# Side-chain swaps in a minibinder against guanylate kinase

The binder covered the nucleotide-binding cleft of a Bacillota guanylate kinase, from the glycine-rich phosphate-binding loop and its adjoining helix to a patch of tyrosines and charged residues.

Target sequence: MSDRGILIVLSGPSGAGKGTICAALRQQMPNLVYSVSMTTRAPRVGEEEGVSYFFRDKEEFQRLIKEDAFLEYAQVYDNFYGTPKQHVMDLLAEGKSVILEIDIQGAMQVKERFSEAVFIYIVPPSLDILSNRLRDRGTDAADVIDKRLSKASSELALAHRYDYIVVNDVLPDAVEKVASILRAEACKIKRNKEKIQYIYKQYGGKKE

Starting binder, 79 residues: VSDDPDSLEARFFRALERFQELEDEYVPPRMRPGDVELTPEVRARFEEVARELLALIPEGMPESLRRYLIAKLRSALGQ

This is the structural model for those sequences.
Amino acid sequence: MSDRGILIVLSGPSGAGKGTICAALRQQMPNLVYSVSMTTRAPRVGEEEGVSYFFRDKEEFQRLIKEDAFLEYAQVYDNFYGTPKQHVMDLLAEGKSVILEIDIQGAMQVKERFSEAVFIYIVPPSLDILSNRLRDRGTDAADVIDKRLSKASSELALAHRYDYIVVNDVLPDAVEKVASILRAEACKIKRNKEKIQYIYKQYGGKKE
Amino acid sequence: VSDDPDSLEARFFRALERFQELEDEYVPPRMRPGDVELTPEVRARFEEVARELLALIPEGMPESLRRYLIAKLRSALGQ
Repeated sequence: MSDRGILIVLSGPSGAGKGTICAALRQQMPNLVYSVSMTTRAPRVGEEEGVSYFFRDKEEFQRLIKEDAFLEYAQVYDNFYGTPKQHVMDLLAEGKSVILEIDIQGAMQVKERFSEAVFIYIVPPSLDILSNRLRDRGTDAADVIDKRLSKASSELALAHRYDYIVVNDVLPDAVEKVASILRAEACKIKRNKEKIQYIYKQYGGKKE
Repeated sequence: VSDDPDSLEARFFRALERFQELEDEYVPPRMRPGDVELTPEVRARFEEVARELLALIPEGMPESLRRYLIAKLRSALGQ
């Protein structure tokens, strides 16, 4: 019987508290792990191979791109960052669930390559309240405020491509909502076909 | 996560939230504070919160999460 883990993709605008939610979930759900990313930047003091990142040179990273070895990747300035596909698949096969805290471009790549993932968008309690407060304060130039509001609107418009939305107002409540989503996803028939077939055989299935 | 605002757990997560707000404001996605040119004032804010977090890490935290957080916080301290 398969106890395959679930891949979760968590996104949201700056200030939504995604990382804090992830840390709190991992503290209370020991079977939930981060995916270790691969990067082409050099390791810094205190960083450890296989814990902080998988550190590789640019030539190797480019070869892995051509081999379709990533669920998602991005270039940030002179360096590449990516989620190794096989590493995630191995963790899921071990029954561990994997959280990817990535931006919307990375999330769309995952959605194309692994549509079974659960896509959750974390938002602050109100963008309208944030918008009104920025305008009422009058501390920023109008063009700066417009740019910030346009970016927030653009990011929010893309949230409809996700499976769930969670408002992060009070941290424990947001964490419980995400945990509830994961528990519900684990109960989906499509994730339990072998278990259901086994149960059917024991309780009501006929040998035919 | 505890609802008690004075608990050590709640203090840890509030400090973590402040650290991540600084990252969201000053650090491009995928990068870490040590990878970015920060003003002395902003760097001091990162260092202050990072030291607070290191002092508040719960004893019962899973080892893999603890190692991940320590590496992240040391990067912020230039260590």

Every structure, gain, loss and tie below was computed, not measured. Each candidate was made from the running best, and all swaps were in the binder.

## F13I

F13, in the binder's first helix, lay against target T20, A23, A24, Q27 and L171. Relative to the starting design, F13I was predicted to be detrimental to binding. No reliable pose emerged; isoleucine may have been too small to span this largely nonpolar patch.

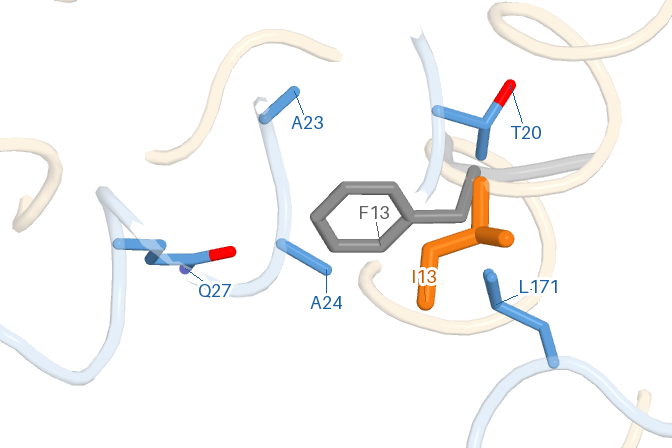
F13I by target T20, A23, A24, Q27 and L171, with the old side chain gray, the new orange and the target blue. These views use one predicted model apiece and draw its polar contacts as dashes; the text goes by what most predictions agree on, which may be fewer bonds.

## D24T+G34W

Binder D24 touched target S14 and hydrogen-bonded to the G15 backbone, while the backbone of binder G34 bonded to target R44. With D24T+G34W swapped in, the modelled binder ended up weaker. Its placement was uncertain; either losing the carboxylate or crowding the loop could have been responsible.

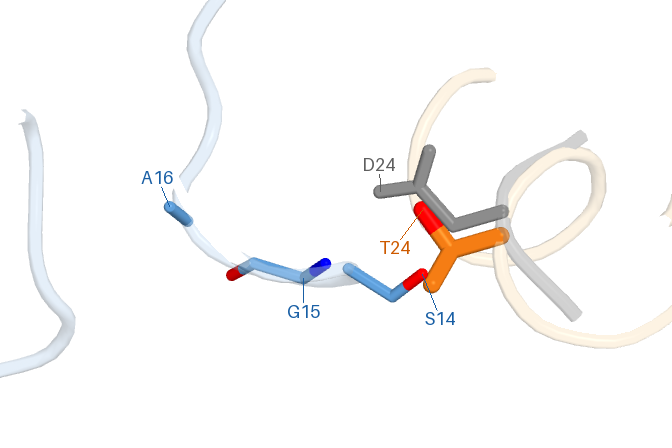
D24T by target S14, G15 and A16.

## D3G+F13I

Binder D3 grazed target P172, and F13 covered the patch around target A23. Put simply, D3G+F13I loosened the predicted grip. The complex could not be modelled reliably, as with F13I alone, so glycine apparently offered no rescue.

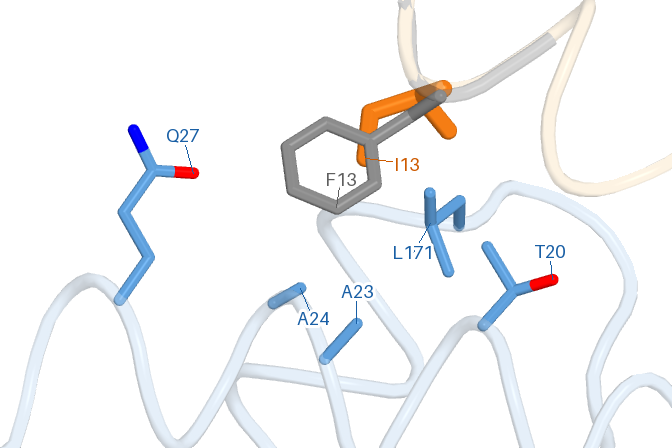
F13I by target T20, A23, A24, Q27 and L171.

## Q20E

Q20, in the first helix, touched target G19 and hydrogen-bonded to T20's backbone and side chain. The Q20E variant was expected to bind far more tightly, and became the running best. Glutamate kept those bonds and added others to the target's K18 and G19 backbone. Its carboxylate probably mimicked phosphate among the loop's amide groups, outweighing repulsion from nearby target E101.

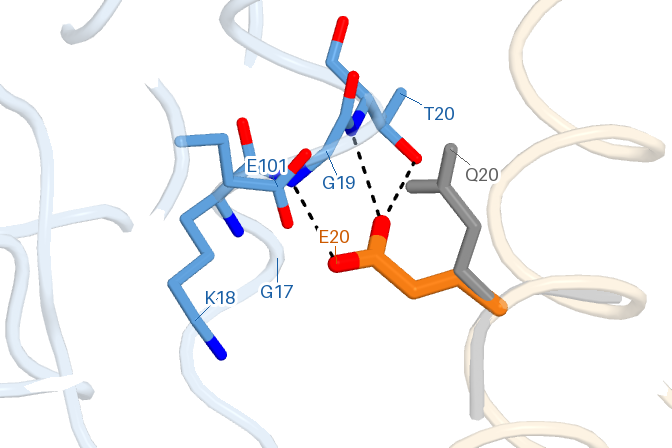
Q20E by target G17, K18, G19, T20 and E101.

## D35E+A71R

Binder loop residue D35 formed salt bridges with target R41 and R44; A71, in the third helix, brushed target G46, V51 and S52. Predicted binding after D35E+A71R deteriorated. E35 bonded to target Y53 and Y81, but lost the R44 bridge and approached acidic E47. R71 took over binder R67's contacts with target E48 and V51, so it may have added little. Neither swap was tested alone.

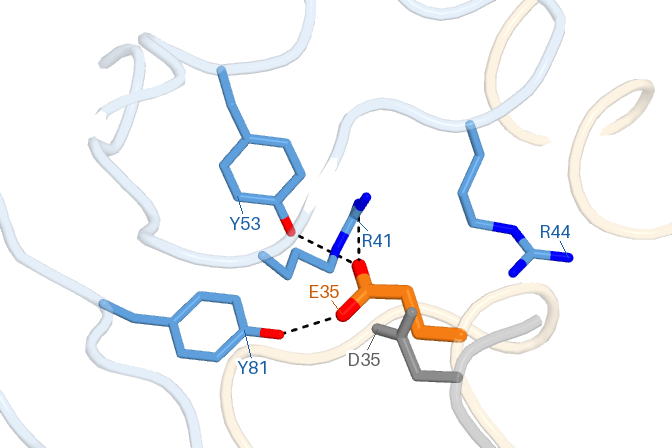
D35E by target R41, R44, Y53 and Y81.

## E25Y+Y68K

Binder E25, in the first helix, paired with target R148 near D140; Y68, in the third, rested on target Y34. E25Y+Y68K was computed to harm binding. Y25 touched target V144 and R148, and K68 still reached Y34. The lost salt bridge or the lost aromatic pairing could have explained the decline.

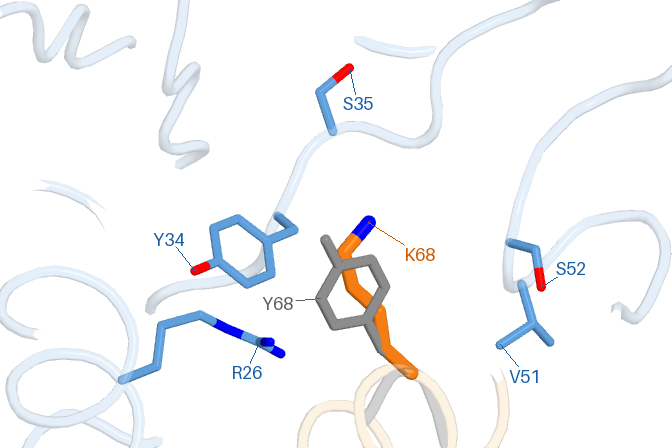
Y68K by target R26, Y34 and V51.

## E20R+G34A

Binder E20 gripped the phosphate-binding loop, and G34 bonded to target R44. Swapping in E20R+G34A left a far weaker binder in the prediction. No dependable pose was found. A long, positive arginine presumably suited an anion site poorly, although G34A may have contributed.

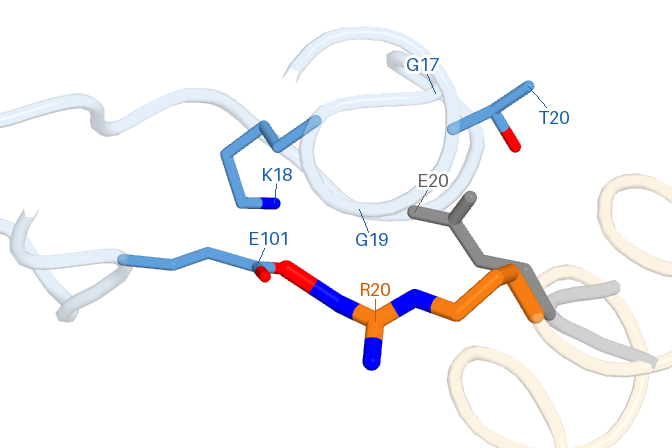
E20R by target G17, K18, G19, T20 and E101.

## D3R+E17F

Binder D3, near the N-terminus, had no stable partner, while E17, in the first helix, touched target T20. D3R+E17F made the modelled binder stick more tightly, and both swaps were carried forward. R3 lay against target P172 and formed salt bridges with D173 and E176; F17 covered target G17 and T20. Charge pairing and added packing were both plausible causes.

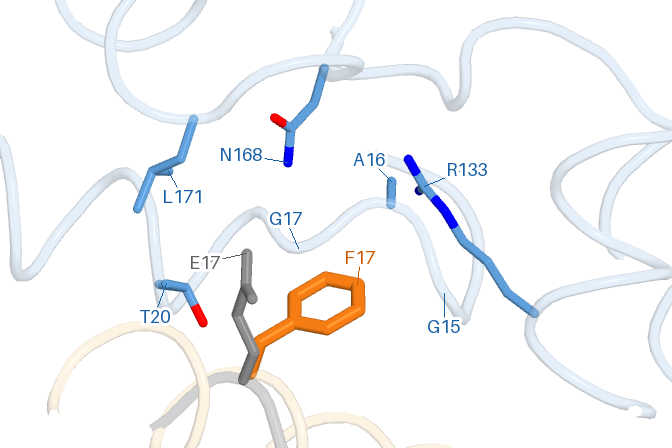
E17F by target G17, T20, R133 and L171.

## E20L+R30Y

Binder E20 held the phosphate-binding loop. R30, in the binder's long loop, bridged to target E72 and D103, touched V76 and Y81, and bonded through its backbone to Y53. The E20L+R30Y variant was expected to bind far more weakly. It could not be placed with confidence, perhaps because both swaps removed well-matched charges.

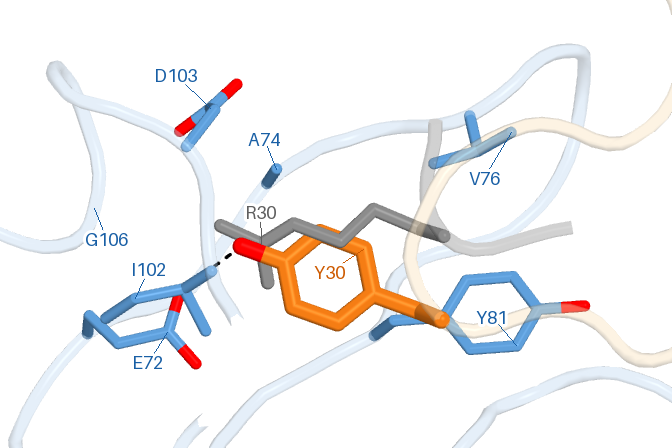
R30Y by target E72, V76, Y81 and D103.

## L65A

L65, in the third helix, nestled against target A23, R26 and Q27. Computed binding after L65A deteriorated sharply. The binder shifted, bringing A65 onto target T20 and A24, and F13 onto target P125, N168 and D169. Leucine's bulk had probably kept the binder in register along the target helix.

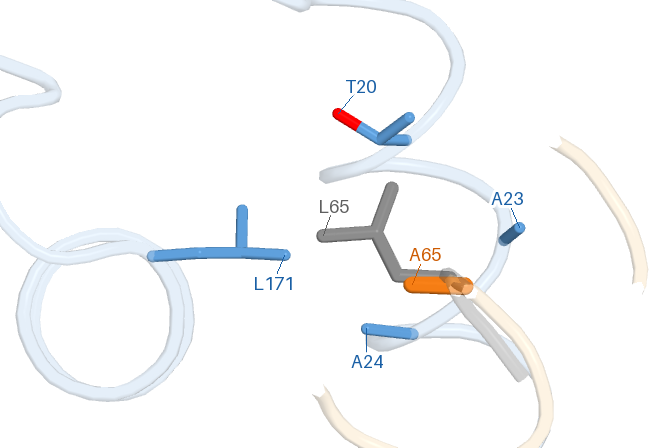
L65A by target T20, A23, A24 and L171.

## F13W+P28V

Binder F13 occupied the patch around target A23, and loop residue P28 leaned on target Y77. F13W+P28V was predicted to be highly detrimental to binding. The pose moved, and neither new residue kept a lasting contact. Tryptophan may have been too large, or the loop may have needed proline's rigidity.

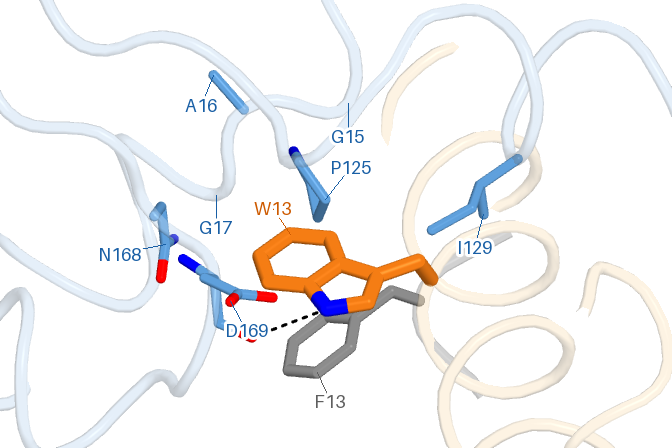
F13W by target G15, P125, N168 and D169.

## R32V+S64Y

Binder loop residue R32 touched and hydrogen-bonded to target Y53, near the like-charged R41; S64, in the third helix, bonded to target R26. With R32V+S64Y, the modelled binder ended up much weaker. No trustworthy pose resulted. Tyrosine might have crowded R26, or the branched valine might have distorted the loop.

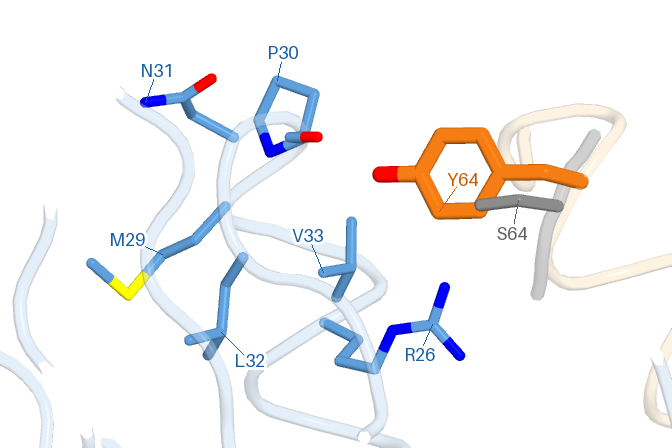
S64Y by target R26, M29, P30 and N31.

## L22W+R32Y

L22, in the first helix, only skimmed target R137, while binder R32 bonded to target Y53. In short, L22W+R32Y greatly loosened the predicted hold. W22 found no regular partner, and Y32 made only glancing contacts. Binder R30 lost its contacts with target V76 and D103, suggesting a disturbed loop, though which swap caused this was unclear.

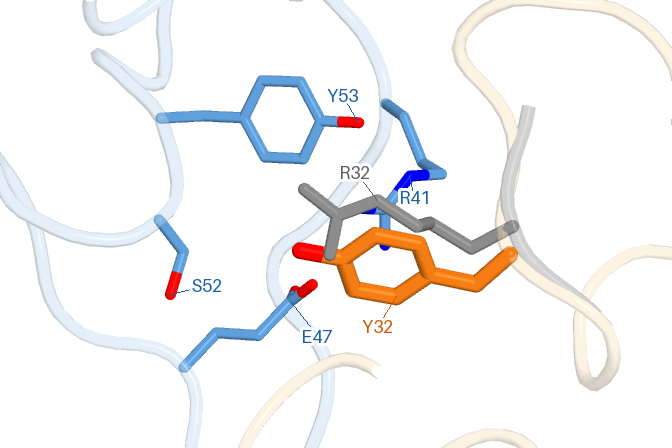
R32Y by target R41, E47, S52 and Y53.

## S64A+R67S

Binder S64 bonded to target R26, and R67, a turn further along, paired with target E48 and touched V51. Much weaker binding was expected of S64A+R67S. A64 met target Q27, S67 lost steady contact, and binder V1 let go of target A24, Q28 and L171. Removing the polar links may have unsettled the third helix.

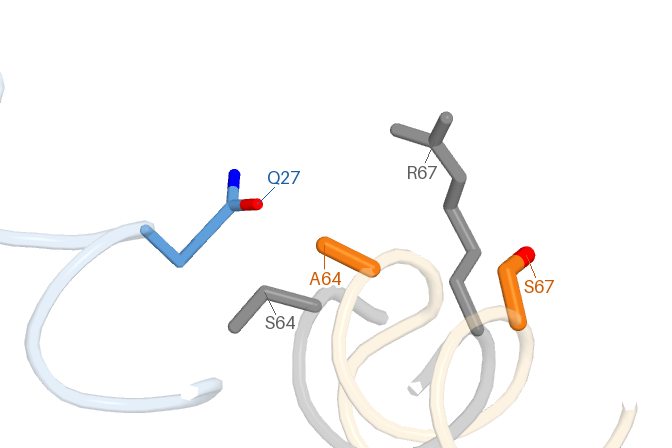
S64A+R67S with target Q27.

## E20Q+P62L

Binder E20 bonded to the backbone of target K18, G19 and T20, and loop residue P62 touched target Q27. Predicted binding after E20Q+P62L fell steeply. L62 bonded through its backbone to Q27 and touched target P30, but Q20 lost the K18 and G19 bonds. Given the effect of Q20E alone, reversing it probably explained much of the drop.

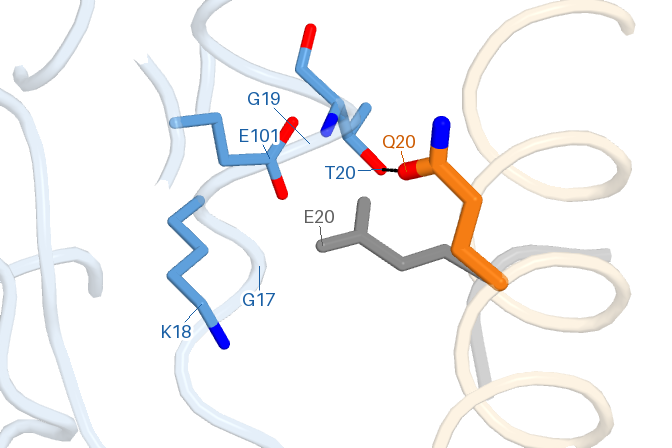
E20Q by target G17, K18, G19, T20 and E101.

## R32L

Binder R32 bonded to target Y53 while sitting close to positive R41. R32L was computed to be about neutral for binding, and the running best stayed unchanged. Leucine merely brushed target R41, E47 and Y53. Relief of repulsion may have offset the lost hydrogen bond.

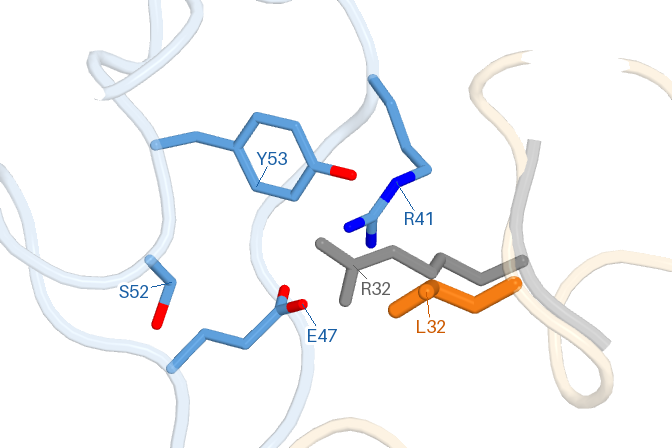
R32L by target R41, E47, S52 and Y53.

## R32L+A71H

Binder R32 lay on target Y53, and A71 scarcely reached target G46 and S52. Swapping in R32L+A71H gave a stronger predicted binder and a new running best. L32 again made little contact, whereas H71 rested against target E47 and hydrogen-bonded to it. Because R32L alone was neutral, histidine probably supplied the gain, despite the loss of binder R67's bridge to target E48 and binder R30's bond to target Y53.

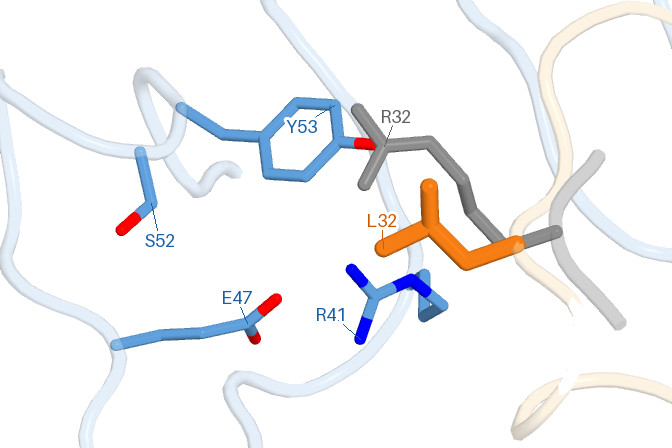
R32L by target R41, E47, S52 and Y53.

## D3R+E17F+Q20E+R32L+A71H

The overall best carried these five swaps. It had a confidently modelled interface and was predicted to bind far better than the starting design.

Final sequence: VSRDPDSLEARFFRALFRFEELEDEYVPPRMLPGDVELTPEVRARFEEVARELLALIPEGMPESLRRYLIHKLRSALGQ

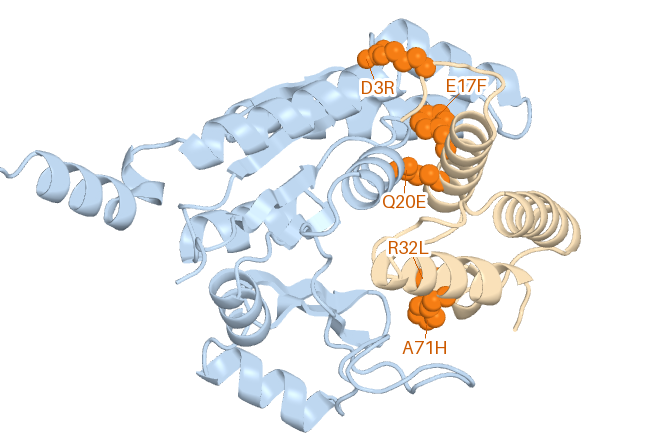
The whole complex, with the target pale blue, the binder pale orange and the swapped side chains as orange spheres.

## What this target wanted from a binder

Most clearly, the predictions favored glutamate at binder position 20, accepting hydrogen bonds from the phosphate-binding loop. Along the adjoining target helix, they preferred phenylalanine at binder position 13 and leucine at 65. They also favored arginine at 3, facing acidic target residues, together with phenylalanine at 17, and histidine at 71 beside target E47. Position 32 tolerated leucine.

Binder D24, E25, P28, R30, G34, D35, S64, R67 and Y68 were changed only in paired swaps, all unfavorable, so the case for keeping each was less direct. Their contacts suggested placing acids beside target R41, R44 and R148, an arginine between target E72 and D103, and a small polar side chain beside target R26.

The predictions argued against neutralizing or reversing the charge at position 20, shrinking the side chains at 13 or 65 and, more tentatively, adding bulky aromatics at 34 or 64 or enlarging the one at 13.